The target is a PD-(D/E)XK nuclease family protein from Amycolatopsis, possibly a single domain of it: MTAGTAATADAITGLLTGYTFTWTNEGELAGQLAAVLSAAGIDVRREARLGPRCRIDLLTGRVGIEVKVKGTAEDVARQLQRYAATGAVDELVLATTRAAHRDMPAELGGVPVTVAYLVHLA

The starting design is a 63-residue minibinder: QDYKKYLDSIGFSVENIKKFLEEEIEEKGSDKVEIKFEYKRKGRKAKMTFYLEKDELTVKIEQ

Here is the predicted structure of the unmutated complex.
Amino acid sequence: MTAGTAATADAITGLLTGYTFTWTNEGELAGQLAAVLSAAGIDVRREARLGPRCRIDLLTGRVGIEVKVKGTAEDVARQLQRYAATGAVDELVLATTRAAHRDMPAELGGVPVTVAYLVHLA
Amino acid sequence: QDYKKYLDSIGFSVENIKKFLEEEIEEKGSDKVEIKFEYKRKGRKAKMTFYLEKDELTVKIEQ
């Protein structure tokens, strides 16, 4: 069942993980995720500014979505913590192709973090 | 068309995806755009291709 325009991190994660994607870079993957969200009726902004010198890949309402295809879990966690510190988001989704990112803490800077693990099959 | 019924059944709005692709064309300054992904949920599997050129959307679903 597709959620309406007001989506939670759990609903977003459930939606995105029902798809597989073919992409060559992080920006392309972010675009495909935005397309799936839009198709499901979820308004999303790309490259949303959360504060001075702070942008997140996708934002819908107060749910931030960061897309990662590389990098260490530690570096990603630091980046998500910067987003949490802005006060602009109530929930964070890490949409990642890296299995190592699944160990992300469930909360960073007082903001719940959900991992949407995206499996690439082609 | 038959693809609209299928897409509606999985909560996928053809109207919304077309609008998204129109915005991508305008943003990039191109005259066409294609996007592909695979739906694999609830025991269903479909490869979907959306192609927009000159305001005409082509949809291909392979199950």

The site on the target combines a loop, G18 to F21, with a helical stretch that presents Q32, A34, A35, V36, S38 and A39, and a nearby arginine, R46. The binder lays its first strand along that loop, while its second helix and the loop leading into it face the target's helix. All the structures and binding outcomes here come from computation, and none has been measured.

Is E27R/Y39L a gain or a loss for predicted binding? Seemingly a gain, and this design becomes the running best. Binder L39 rests against target Y19, as the tyrosine did, and binder F12 picks up target A40. Binder E27 had no lasting contact, whereas R27 sits near target R46. Neighbouring positive charges would normally repel, so the contacts do not readily explain the gain, and neither replacement can take the credit alone.

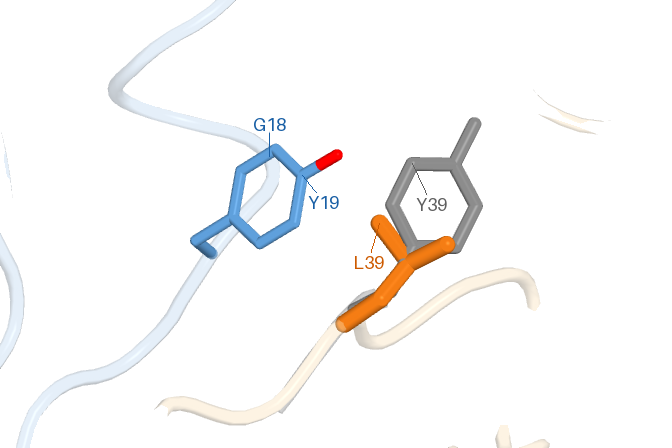
Binder Y39L beside target G18 and Y19, with the old side chain in gray, the new one in orange and the target's residues in blue. Only one of the repeated predictions is pictured each time, with dashes for its possible hydrogen bonds; the text follows the consensus of the predictions, so the two can differ.

True or false: F20V weakens predicted binding? True, and by a lot. From the binder's second helix, F20 covers target A34, A35 and S38, while valine reaches only the alanines. Binder N16 gains contact with target S38, but binder F12 loses target A40. Such small target side chains probably leave a shallow surface that a broad ring covers better.

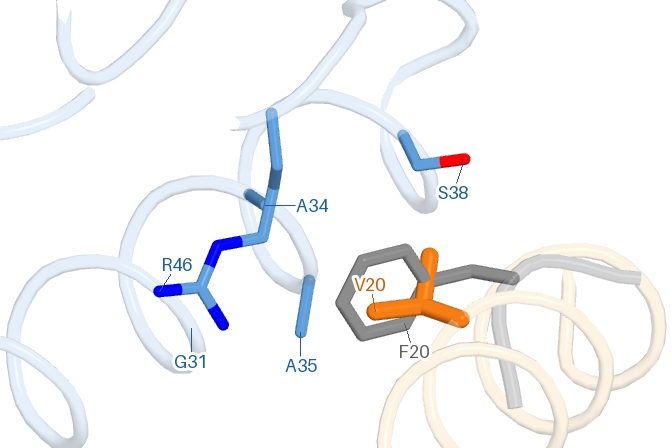
Binder F20V with target G31, A34, A35, S38 and R46.

Does R27K/I35M improve the modelled affinity? No, it drops. Binder K27 keeps a positive charge near target R46. On the binder's first strand, methionine leans on target A35 where isoleucine met target Q32, and the backbone hydrogen bond from binder K36 to that glutamine disappears. Disturbing this end of the strand may be the cost, though the lysine could contribute.

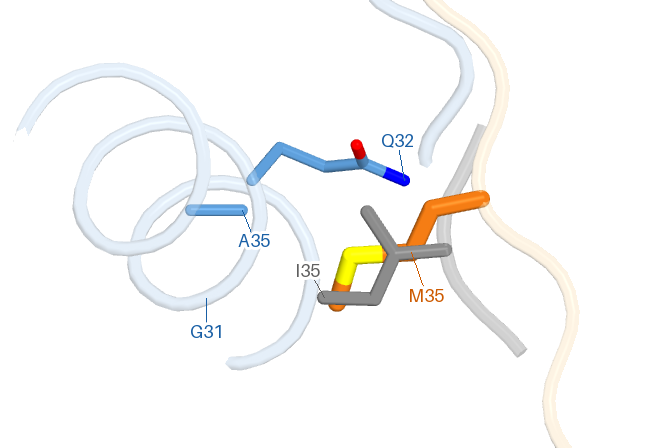
Binder I35M with target G31, Q32 and A35.

Would you call N16Y a gain or a loss? A loss, by the prediction. In the second helix, binder N16 hydrogen-bonds to the backbone of target S38 and touches target A39. Tyrosine trades those contacts for target G41, which suggests that the short amide fits the end of the target's helix better than a long aromatic group.

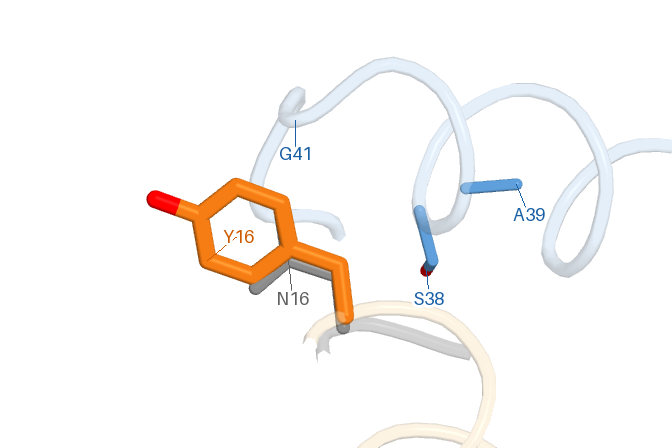
Binder N16Y with target S38, A39 and G41.

True or false: E24K makes for a weaker binder in the model? True, a far weaker one. Binder E24, on the second helix, forms a salt bridge with target R46, while lysine finds no stable partner. Binder K40 also slips off target T20. With just one replacement involved, the likely explanation is that reversing the charge removes a valuable attraction to the arginine.

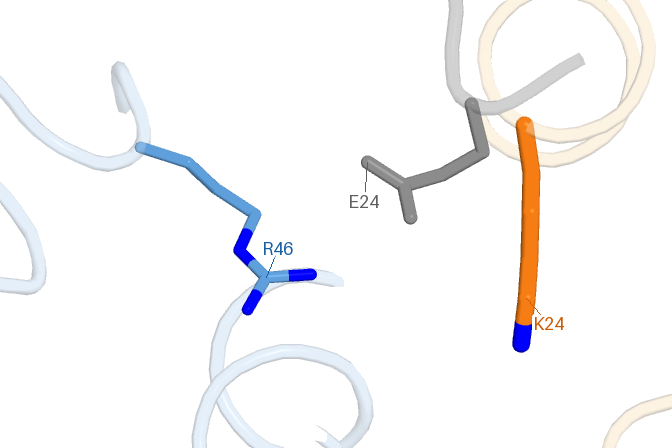
Binder E24K with target R46.

Can R27K/I35L raise the expected affinity? No, it falls sharply. Binder position 27 stays positive and close to target R46, but strand residue L35 only grazes target Q32 and A35, where isoleucine sat against the glutamine. This design fares worse than R27K/I35M, which shares the lysine, so side-chain shape at binder position 35 appears to matter.

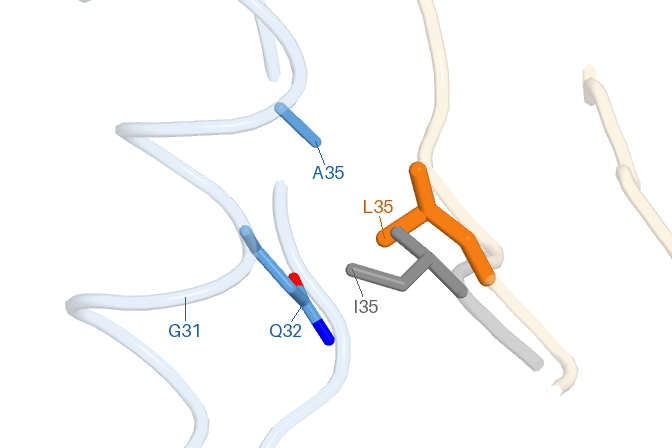
Binder I35L with target G31, Q32 and A35.

Is I10M/E38L a gain or a loss for computed binding? Seemingly a large loss. Position 10, in the binder's first helix, only brushes target Y19 either way. Strand position 38 keeps its backbone pairing with target T20, but leucine substitutes a nonpolar contact for glutamate's additional hydrogen bond. Binder F12 and K40 also lose their hold on target A40 and T20, respectively. The missing polar group may matter, although the two replacements cannot be separated.

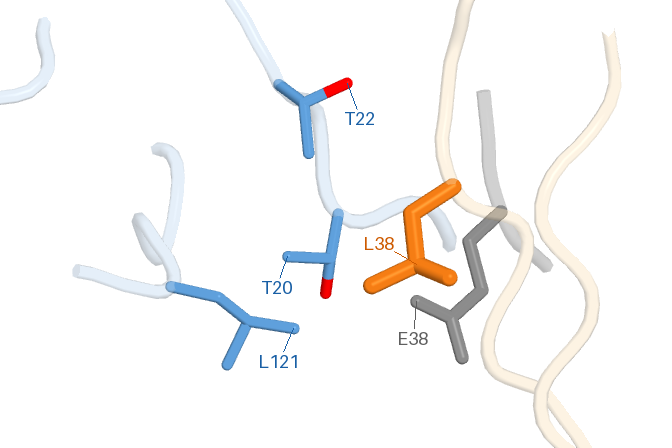
Binder E38L with target T20, T22 and L121.

True or false: G11D/E38D is predicted to weaken binding? True. Binder loop position 11 remains at the fringe of target A39 and A40. Binder D38 keeps its charge and backbone pairing, yet its side chain touches target T20 without glutamate's hydrogen bond. Aspartate may be too short, or the binder's loop may miss the flexibility of glycine.

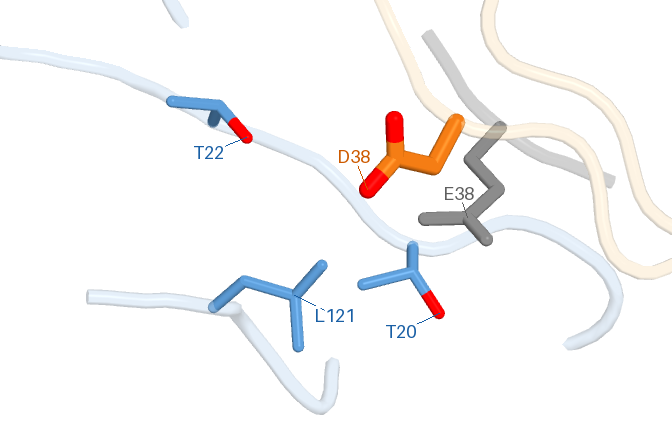
Binder E38D with target T20, T22 and L121.

Does I17M/F37L improve predicted affinity? Yes, and both replacements join E27R/Y39L in the running best. In the binder's second helix, M17 covers target A35 and A39 just as isoleucine did. On the strand, F37 lay against target Y19, F21 and V36, whereas L37 meets target Q32 and V36, and binder I35 gives up its contact with that glutamine. The new hydrophobic pair may settle better against the target's helix, but which member helps is unresolved.

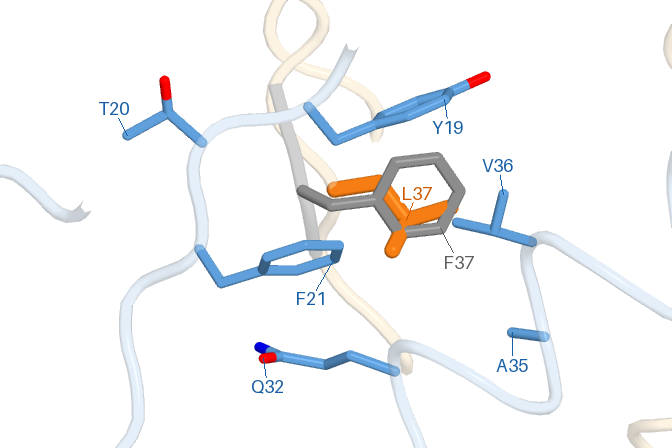
Binder F37L with target Y19, T20, F21, Q32, A35 and V36.

Which way does I10M/S13A move modelled binding? Toward a loss. Binder M10 loses even the glancing contact that isoleucine made with target Y19. In the binder's loop, A13 preserves the backbone hydrogen bond to target A39, but binder M17 no longer rests on that residue. Serine's hydroxyl might help shape the loop, though the contacts offer no firm explanation.

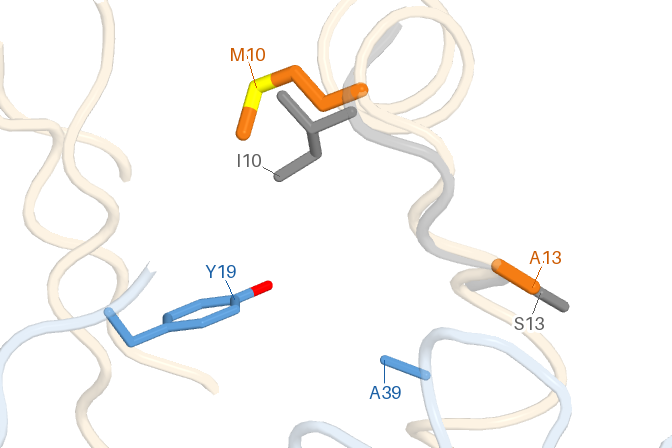
Binder S13A and I10M with target Y19 and A39.

True or false: S13L lowers the expected binding strength? True, and steeply. The backbone hydrogen bond from binder position 13 to target A39 is gone, leaving only a faint touch. Next door, binder F12 leaves target Y19 and A39 for G41, and a hydrogen bond regained between binder E38 and target T20 does not compensate. The bulkier side chain seems to rearrange the loop.

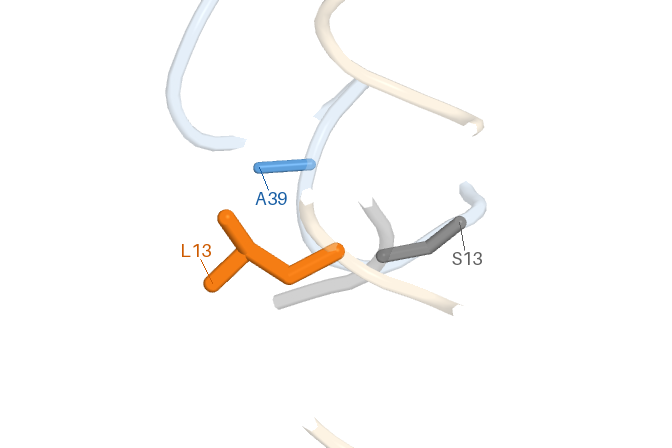
Binder S13L with target A39.

Does R27M/L39G improve the computed affinity? No, it drops. In the running best, binder R27 lies near target R46 but also forms a salt bridge with target E47, which methionine cannot make. On the strand, G39 has no side chain to replace leucine's contact with target Y19, although binder M48 now reaches that ring. Either loss could account for the result.

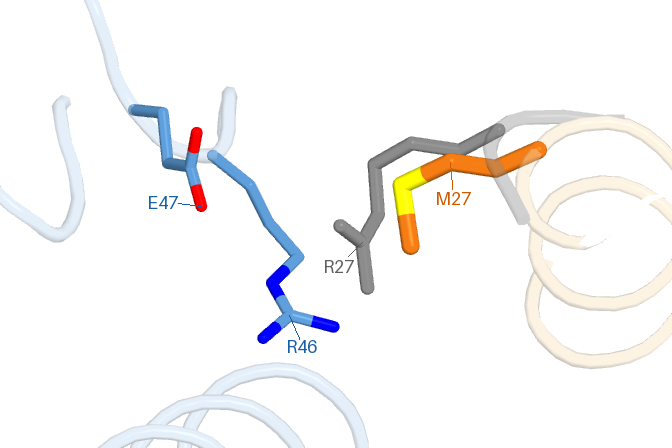
Binder R27M with target R46 and E47.

Would you expect a gain or a loss from I35K/K36S? The prediction is a heavy loss. Binder position 35 skims target G31 and A35 before and after, while S36 lacks the backbone hydrogen bond that K36 made to target Q32. A charge beside this largely nonpolar patch may be costly, and serine may hold the strand less well.

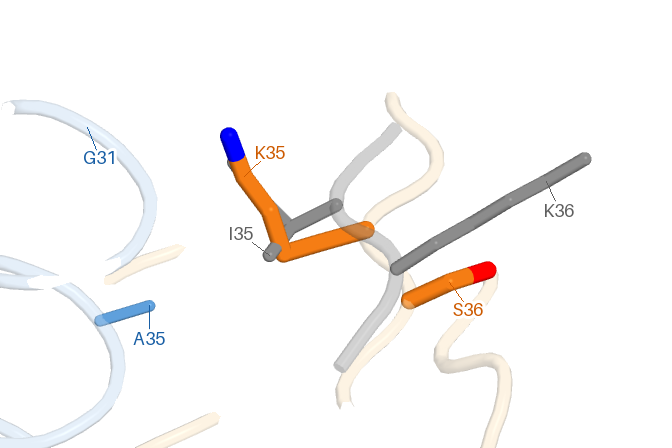
Binder I35K and K36S with target G31 and A35.

True or false: I35F/R41A weakens binding in the model? True, greatly. Binder F35 presses against target G31, Q32 and A35, making fuller contact than isoleucine did. Farther along the strand, A41 loses arginine's light touch on target L15 and G18. The contacts do not explain so large a fall, and they show that touching more of the target need not improve a design.

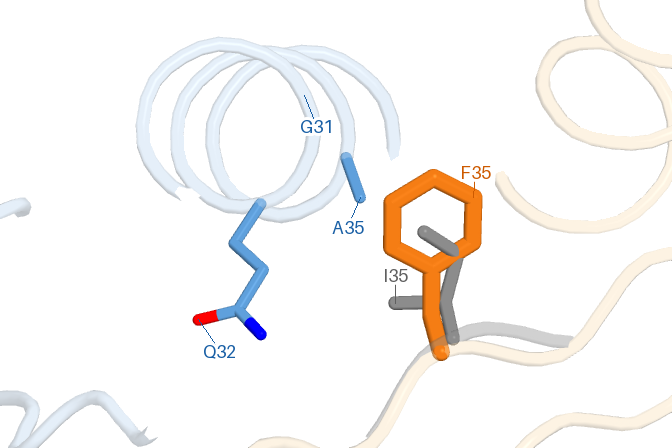
Binder I35F with target G31, Q32 and A35.

Is predicted affinity any better with S13F/N16Q? No, it is much worse. Binder Q16 touches target A39 as asparagine did. Binder F13 touches it too, but without serine's backbone hydrogen bond, and binder F12 again abandons target Y19 and A39 for G41. The resemblance to S13L points to bulk at position 13 as the likely problem.

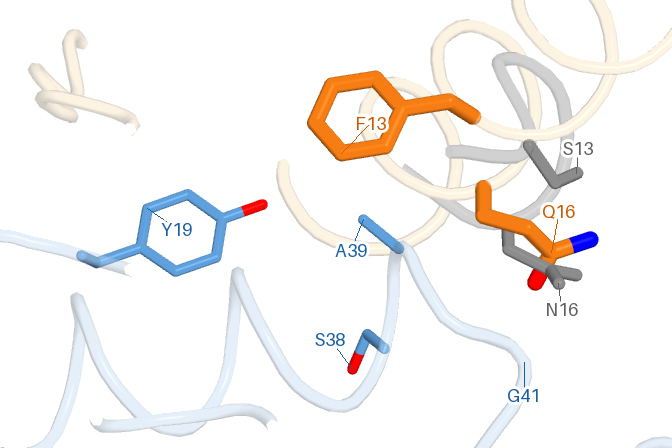
Binder N16Q and S13F with target Y19, S38, A39 and G41.

Is L39Y a gain or a loss for modelled binding? Seemingly a gain, and the restored tyrosine enters the running best. Binder L39 met only target Y19, while the broader ring spans target G18 and Y19. Binder I35 and M48 gain contact with target A35 and Y19, respectively, though binder M17 loses target A39. This hints that E27R drove the first design's gain, with the caveat that the surrounding residues have since changed.

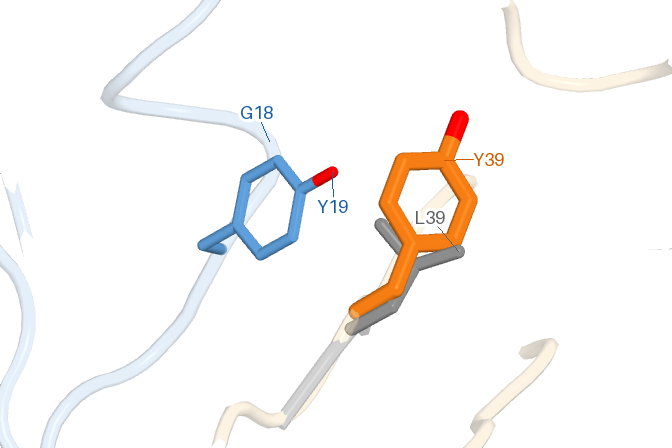
Binder L39Y with target G18 and Y19.

True or false: Q1N/F12I makes predicted binding weaker? False, it barely shifts, and the running best stands. The binder's first residue has no persistent target contact in either form. In the loop, I12 lies against target Y19 and A39 as phenylalanine did, so a hydrophobic side chain without a ring appears sufficient here.

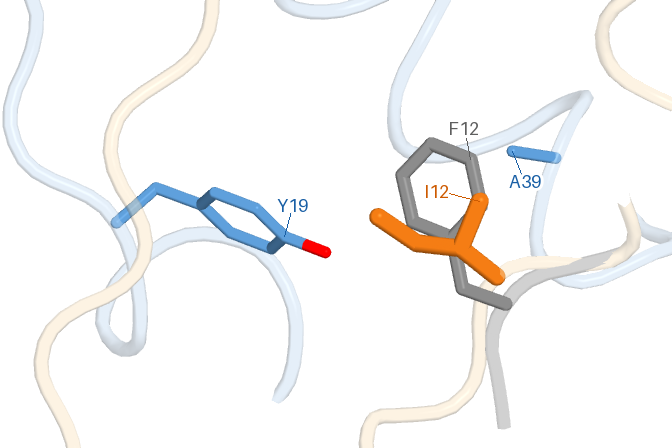
Binder F12I with target Y19 and A39.

Does K5E/E38T improve the expected affinity? No, it holds steady, and neither replacement is kept. Position 5, in the binder's first helix, makes no regular contact with either charge. In this running best, binder E38 holds target T20 only through the backbone, and threonine preserves that bond. Being both polar and well suited to strands, threonine may fit where leucine and aspartate fared poorly, though each was tried alongside a different replacement.

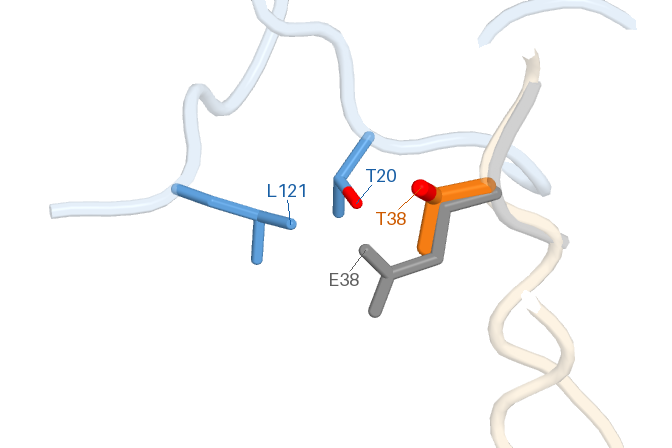
Binder E38T with target T20 and L121.

The best design overall is the one produced by L39Y, which differs from the start by I17M/E27R/F37L. It is predicted to bind far better than the starting design, with a confidently modelled interface.

Its sequence is: QDYKKYLDSIGFSVENMKKFLEEEIERKGSDKVEIKLEYKRKGRKAKMTFYLEKDELTVKIEQ

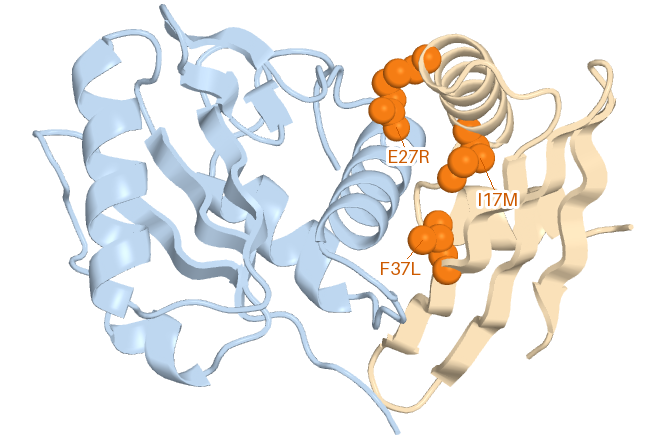
The whole final complex, with the target in pale blue, the binder in pale orange and the side chains that differ from the start as orange spheres.

Against this target, the predictions favor a binder strand whose positions 38 and 40 pair with the backbone of target T20 and G18, with glutamate or threonine at 38. Around target Y19 they favor a hydrophobic cluster of binder residues: tyrosine over leucine at 39, phenylalanine or isoleucine at 12, and M48 alongside. The target's helix is best covered by a broad ring at binder position 20, the M17 and L37 pair, and isoleucine at 35. At the end of that helix, the preferred binder residues are small and polar, with S13 bonding through its backbone to target A39 and N16 beside it. Target R46 calls for a negative charge at binder position 24, and the best designs also carry arginine at 27, which can reach target E47.

The predictions argue against bulk at binder position 13, tyrosine at 16, a small side chain at 20 and a positive charge at 24. Every design that replaces binder I35 also fares worse, always in company with a second replacement, so that isoleucine is best left in place.